Scientist: This site on NusG, a transcription antitermination factor from Sphingomonas, mixes exposed hydrophobic side chains with arginines. How can a binder cover the greasy surface while accommodating those charges?

The target is: MGRAVEADDWCILTTASVRTLALAASLRESGMRAWTPVRTERRKGRGKSRNEVVSFDVAITPTFVFVGAEHKAELIQAGYLPVSPYPAFRIMRHRGAIPVIADASLAPLRAAEDRFRRSLLKSTRQRVEAGTTWRMTKGAFAGMTGIVERGGDKDARVSFGSGFVVTIASYLFGTDVVQAGTEPDLGLAA

The starting 91-residue minibinder is: NKEEEKEYFEVILTLIEILLPVAEKLKSFIKKRLKKGISKLEGDEELKERLSKVKNRLVELLDESEEYSEEVIEKAKKYIKEMKKILKEDD

This is the structural model for those sequences.
């Protein structure tokens, strides 16, 4: 009955798997509402860097890019140009028409994207460096600044002075605990 | 690893749910992605067998249907939900 409609509707583009992210980026650079779910993959480096972990983006739904339905006519016209400004793509058609998808139908893909992102944060928060300064954003210690005494794969010990030491899960750094600026002596004393 | 492959398979199932109402000619895509997704669940042959049985019923439904009516789509979504439930129970 009260579904989200038209202004938020989407069309589906298809392309080669390896072009998925580039197509979405190119469309967004031209000012279009364009999206494809993405996650970060980590791999060992190559050659001299094989002891390092390299991160790069990977499409969660390879071949599929979602674009605002309002861009339909422009994308059809791009197909008639002698040289397209975008990586090659096709507009998904069904029985000769271009189907339109409600924005709410994409919510589960957005949720999956969020889950991959959170899982990556939990798994790749290798350590918070000892000696770095962080500030609590909530709880009884909100506003207090602490120094990391010992980092770890899953958690870190943070000293807030006066004998207060708290073990904080590594994946909370960046949200519930924020690093004090980029300045080494921010000393906000504040 | 196994948890990441299960998460990817759930995304494949979700994508198929989204595409079913708008693309009747995606049977080959659905079959290929489901087969590949199940094959990547290494080290759990019982899980693979359970998922394959439901996948085969889904594919048979889509093969036997001339058009993807609302009834066919809802039945197909029921099979997809069953596969998602099987994945969750294995956790």
């Amino acid at each position: 009955m009260g579904r989200a409609v038209e202004a938020d509707d989407w069309c589906i583009l298809t392309t080669a798997s390896v072009r998925t992210l580039a197509l979405a980026a190119s469309l967004r650079e031209s000012g279009m509402r364009a999206w494809t779910p993405v996650r970060t993959e980590r791999r060992k480096g190559r050659g001299k860097s094989r002891n390092e972990v390299v991160s790069f983006d990977v499409a969660i739904t390879p071949t599929f890019v979602f674009v605002g339905a309002e861009h339909k006519a422009e994308l059809i016209q791009a197909g008639y140009l002698p040289v397209s400004p975008y990586p090659a793509f096709r507009i998904m058609r069904h029985r000769g028409a271009i189907p339109v998808i409600a924005d709410a139908s994409l919510a589960p893909l957005r949720a999956a994207e969020d889950r991959f992102r959170r899982s990556l944060l939990k798994s790749t928060r290798q350590r918070v460096e000892a000696g770095t300064t962080w500030r609590m954003t909530k709880g009884a210690f909100a506003g207090m600044t602490g120094i990391v005494e010992r980092g770890g794969d899953k958690d870190a010990r943070v000293s807030f002075g006066s004998g207060f030491v708290v073990t904080i899960a590594s994946y909370l750094f960046g949200t519930d605990v924020v690093q004090a600026g980029t300045e080494p002596d921010l000393g906000l004393a504040a | 690893n196994k948890e990441e492959e299960k998460e990817y398979f759930e995304v494949i199932l979700t994508l198929i749910e989204i595409l079913l109402p708008v693309a009747e000619k995606l049977k080959s895509f659905i079959k290929k992605r489901l087969k590949k997704g199940i094959s990547k669940l290494e080290g759990d042959e019982e899980l693979k067998e359970r998922l394959s049985k439901v996948k085969n019923r889904l594919v048979e439904l889509l093969d036997e249907s001339e058009e993807y009516s609302e009834e066919v789509i809802e039945k197909a979504k029921k099979y997809i939900k069953e596969m998602k439930k099987i994945l969750k129970e294995d956790d």

Colleague: Every structure and effect here rests on a prediction model's assessment of the interface, not on measurement. Initially, the binder's first helix lies across target I60, F64, L109 and F116, while binder glutamates pair with target R95 and R115. Each trial mutates the best binder so far, the incumbent, and is compared with it.

Scientist: What does L15V do in that first helix?

Colleague: It is computed to be unfavorable. Leucine touches target T61 and F64, whereas valine keeps T61 and trades F64 for L109. Valine branches right beside the backbone, which may suit this helical position poorly.

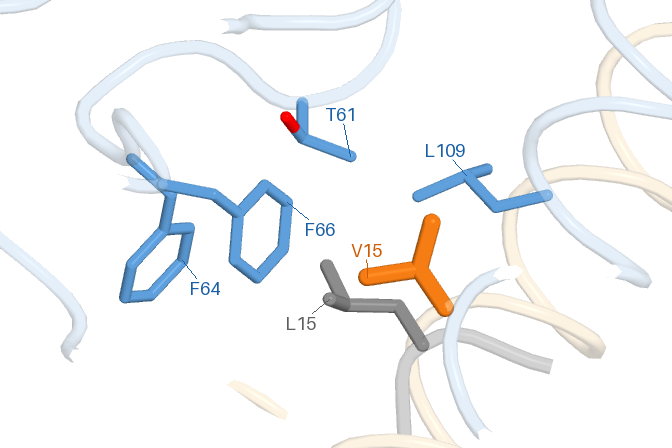
L15V near target T61, F64 and L109, with the old side chain gray, the new one orange and target residues blue. Dashes in these pictures mark polar contacts in a single prediction; only those that persist from model to model count as bonds in the text.

Scientist: And R33Q, in the second helix?

Colleague: The modelled interface is essentially unchanged, so the incumbent stays. Arginine only grazes target P62 and T63, and glutamine finds no lasting partner, so little seems to be at stake.

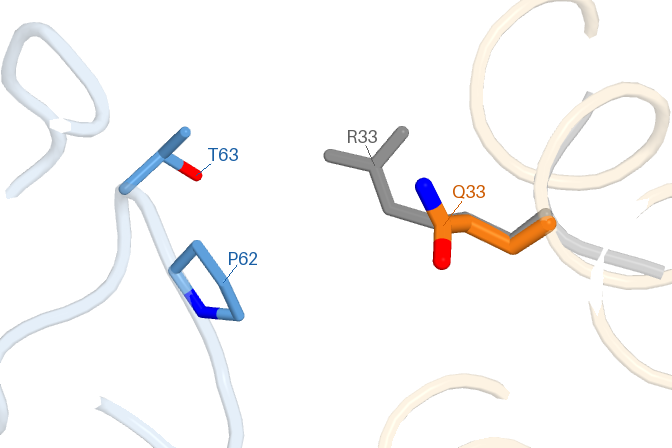
R33Q beside target P62 and T63.

Scientist: What about T14K, L15Q and F29L together?

Colleague: The modelled interface deteriorates sharply. The original residues cover target P108, L109, T61 and F64, but the mutant cannot be placed reliably. Burying charged or polar groups there is plausibly costly, though no single mutation can be blamed.

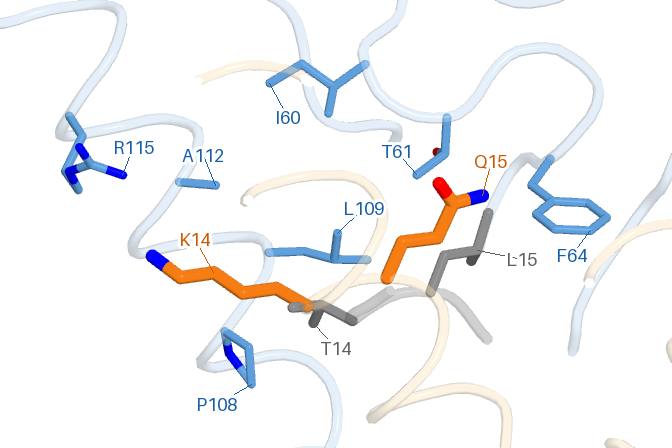
L15Q and T14K with target T61, F64, P108 and L109.

Scientist: Suppose L15V comes with the loop mutations A23L and E66D?

Colleague: That is expected to be a weaker binder. Valine again exchanges target F64 for L109. Binder position 23 loses a faint touch on target M92 and H94, and position 66 has no stable contact either way. L15V could account for the decline.

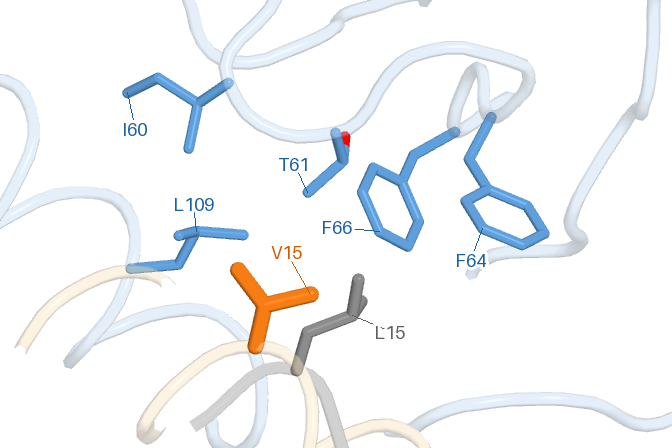
L15V among target I60, T61, F64 and L109.

Scientist: How do V22Y, A23L and L26F fare, at the first helix's end and in the following loop?

Colleague: The modelled interface improves, and all three enter the incumbent. Valine touches only target P99, while tyrosine also reaches M92, H94 and I101. Phenylalanine turns an idle position into a contact with target F64 and M92, and binder L23 has no steady partner. The rings probably cover more hydrophobic surface, but their contributions are not separated.

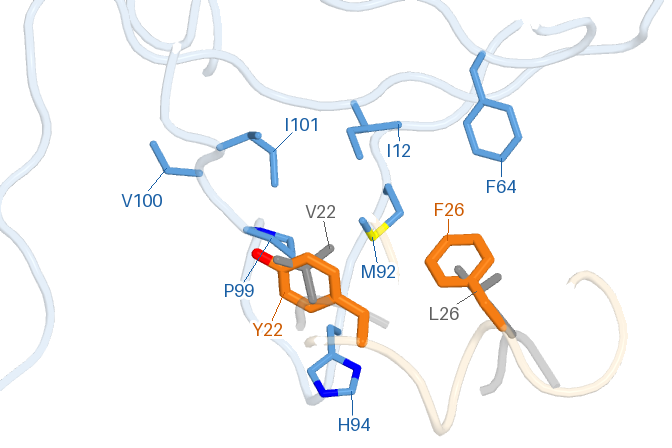
V22Y and L26F with target F64, M92, H94, P99 and I101.

Scientist: What follows from E4Q, V11R and Y22H?

Colleague: They are computed to be strongly unfavorable, leaving no trustworthy binding geometry. In the incumbent, E4 hardly reaches the target, V11 sits against target I60 and A112, and Y22 covers the patch around target P99. Forcing arginine into valine's nonpolar space is one suspect, and shrinking the ring is another.

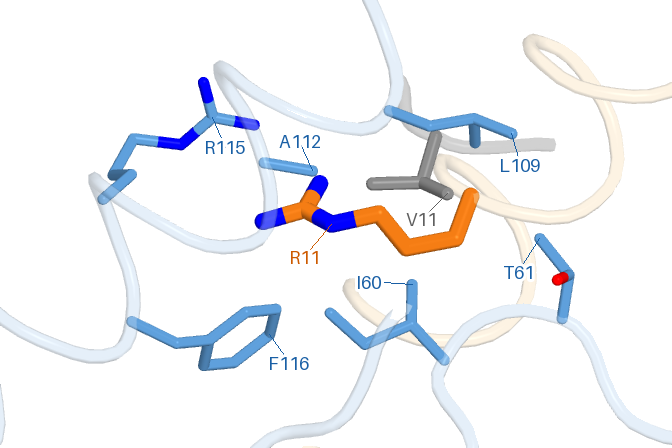
V11R near target I60, A112 and F116.

Scientist: And T14M, L15T and P21Q, all in the first helix?

Colleague: The modelled interface deteriorates. Methionine adds target A112 to P108 and L109, but threonine keeps only target T61, losing F64. Binder position 21 skims target H94 either way. A polar, branched residue at 15 may outweigh the added packing.

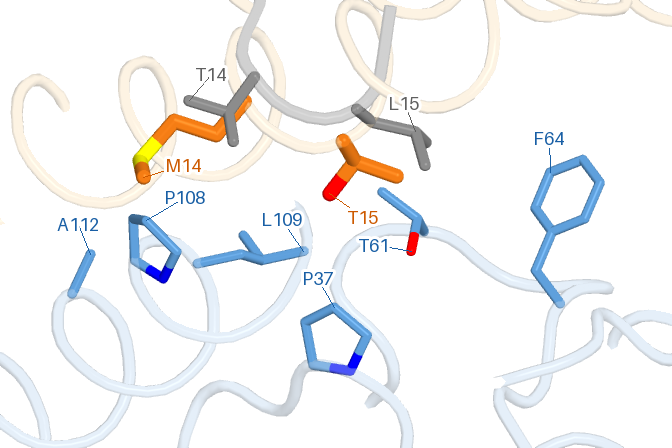
T14M and L15T with target T61, F64, P108, L109 and A112.

Scientist: What happens with L15A, R33Q and Y79L?

Colleague: This is expected to be a stronger binder and becomes the incumbent. Alanine touches target L109 instead of T61 and F64, glutamine now meets target P62, and position 79, in the binder's fourth helix, stays out of contact. Binder E4 gains target L120 and S123, and binder E5 forms a salt bridge with target R39. Perhaps alanine lets the helix settle differently, though this trial does not isolate it.

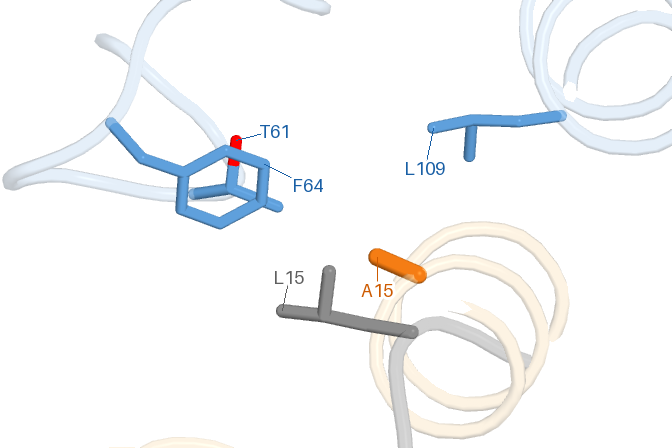
L15A beside target T61, F64 and L109.

Scientist: What if E5D accompanies the reversions A15L and Q33R?

Colleague: The combination is computed to be unfavorable. Leucine regains target T61 and F64, but arginine only brushes target P62, and aspartate, perhaps too short, loses the bridge to target R39. Binder E4 also lets go of target L120 and S123.

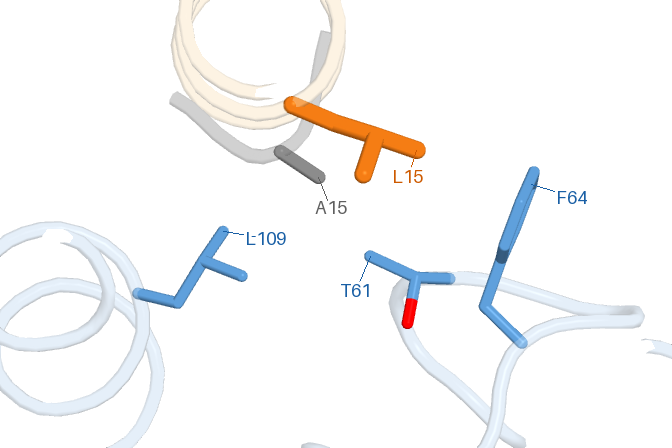
A15L beside target T61, F64 and L109.

Scientist: How about Q33H alone?

Colleague: A weaker binder is expected. Histidine rests against target P62 just as glutamine does, and contacts are even gained elsewhere, so the contacts do not explain this result.

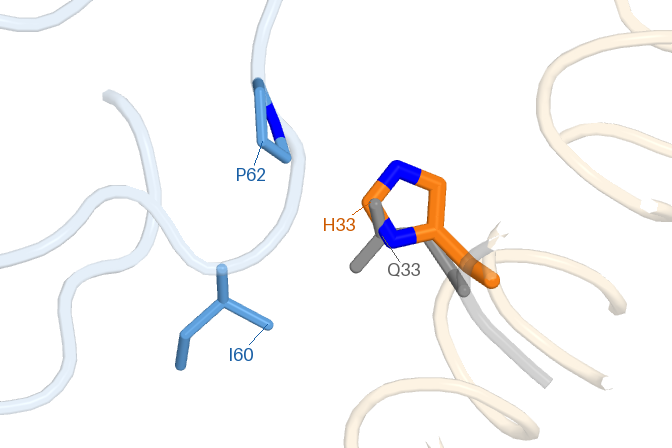
Q33H near target I60 and P62.

Scientist: What do I18W in the first helix and E24D and F26N in the loop do?

Colleague: The modelled interface deteriorates greatly. Isoleucine touches target L106 and L109, while tryptophan spreads over I12, F66, I101, S105 and L106 and hydrogen-bonds to the S105 backbone. However, aspartate loses the salt bridge to target R95, asparagine gives up target M92, and binder E5 parts from target R39. Those losses may dominate, or the bulky ring may displace the helix.

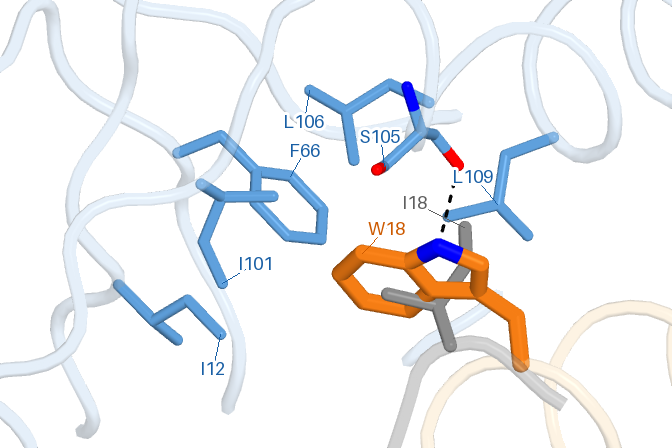
I18W among target I12, F66, I101, S105 and L106.

Scientist: And A15V by itself?

Colleague: It is computed to be highly unfavorable. Valine keeps target L109 and adds T61, while binder E4 loses its hydrogen bond to target S123. Since valine trails both the larger leucine and the smaller alanine, its shape or lower helix propensity is a likelier cause than size alone.

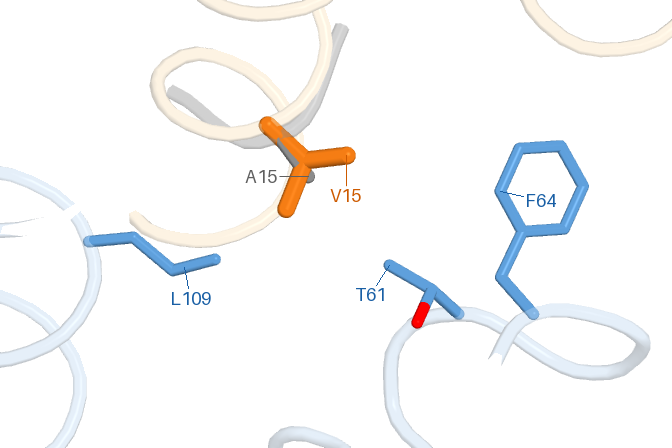
A15V with target T61, F64 and L109.

Scientist: What does E5Q do, early in the first helix?

Colleague: The modelled interface deteriorates. Glutamine is about glutamate's size but neutral, and the salt bridge to target R39 disappears with nothing replacing it. That suggests the charge itself matters.

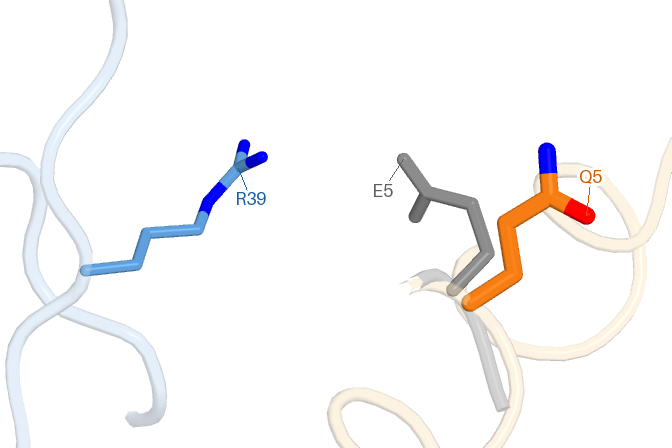
E5Q beside target R39.

Scientist: And next door, E4P?

Colleague: It is computed to be favorable and joins the incumbent. Proline gives up the hydrogen bond to target S123, keeps L120 and adds S119. Farther along, binder L19 gains target I12 and F66, and binder L23 gains target F64. Proline is often tolerated in a helix's first turn, where it may steady the backbone while offering a nonpolar surface.

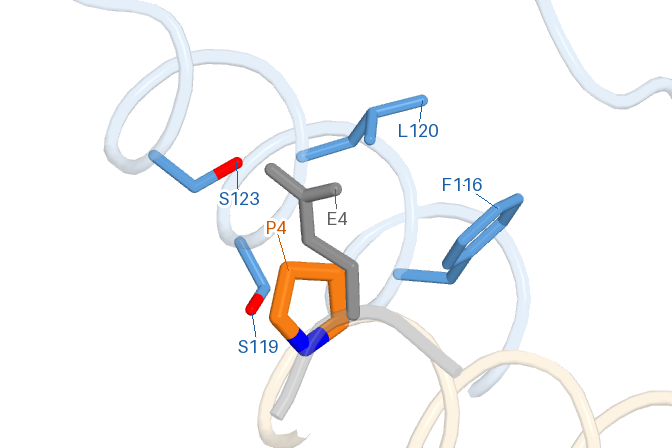
E4P near target F116, S119, L120 and S123.

Scientist: What about V11A, midway along that helix?

Colleague: That is expected to be a weaker binder. Alanine still touches target I60 and A112, so no lost partner explains it. It presumably fills the space between them less completely.

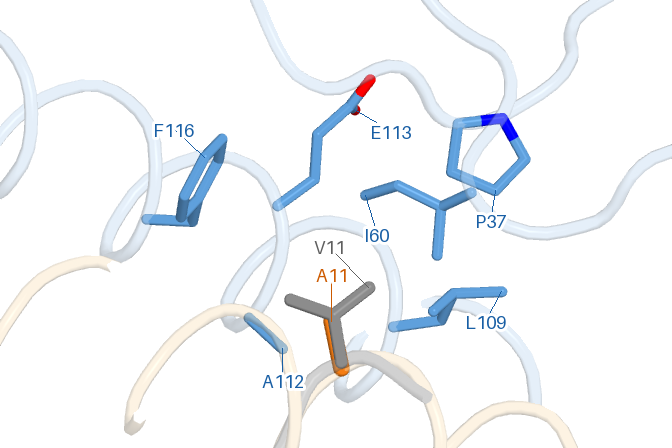
V11A with target I60, A112 and F116.

Scientist: How do E5F, T14F and E24N fare?

Colleague: Together they are computed to be unfavorable. Binder F14 adds target A112 to P108 and L109, but the other two mutations remove the salt bridges to target R39 and R95. The extra packing apparently fails to compensate.

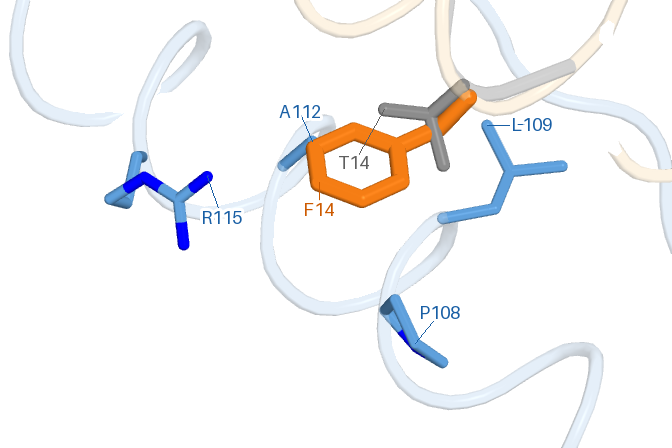
T14F near target P108, L109, A112 and R115.

Scientist: Which design is best overall?

Colleague: The one carrying E4P, L15A, V22Y, A23L, L26F, R33Q and Y79L. Its interface is confidently modelled, and it is expected to be a much stronger binder than the start.

Its sequence is: NKEPEKEYFEVILTAIEILLPYLEKFKSFIKKQLKKGISKLEGDEELKERLSKVKNRLVELLDESEEYSEEVIEKAKKLIKEMKKILKEDD

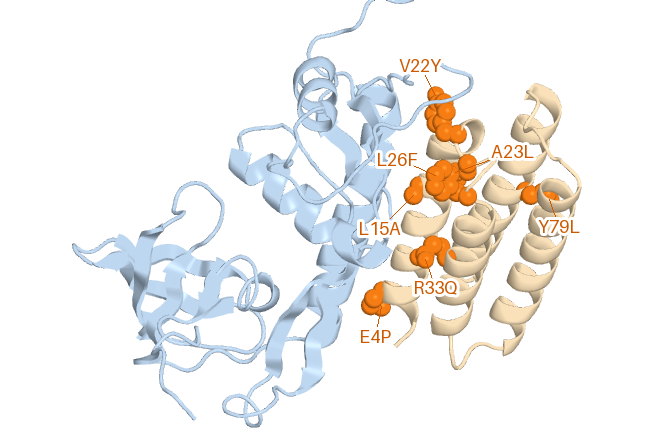
The final complex, with the target pale blue, the binder pale orange and side chains differing from the start as orange spheres.

Scientist: So what does this target want from a binder?

Colleague: The predictions favor a largely nonpolar helical face with acidic residues around it. Binder Y8, V11, T14, I18 and L19 cover the surface running from target F116 and I60 past L109 to F64 and F66. Proline suits binder position 4, and valine beats alanine at 11. Alanine at 15 and aromatic rings at 22 and 26 are favored, though each arrives with other mutations. From the second helix, binder F29 covers target T61 and F64, and binder Q33 hydrogen-bonds to the backbone of target I60.

For the charges, the predictions favor glutamates: binder E5 for target R39, E7 and E10 for target R115, and E24 and E67 for target R95. They disfavor valine at 15, histidine at 33 and neutralizing position 5. Combined mutations also caution against positive charges at 11 or 14, polar residues at 15, and adding bulk at the expense of salt bridges.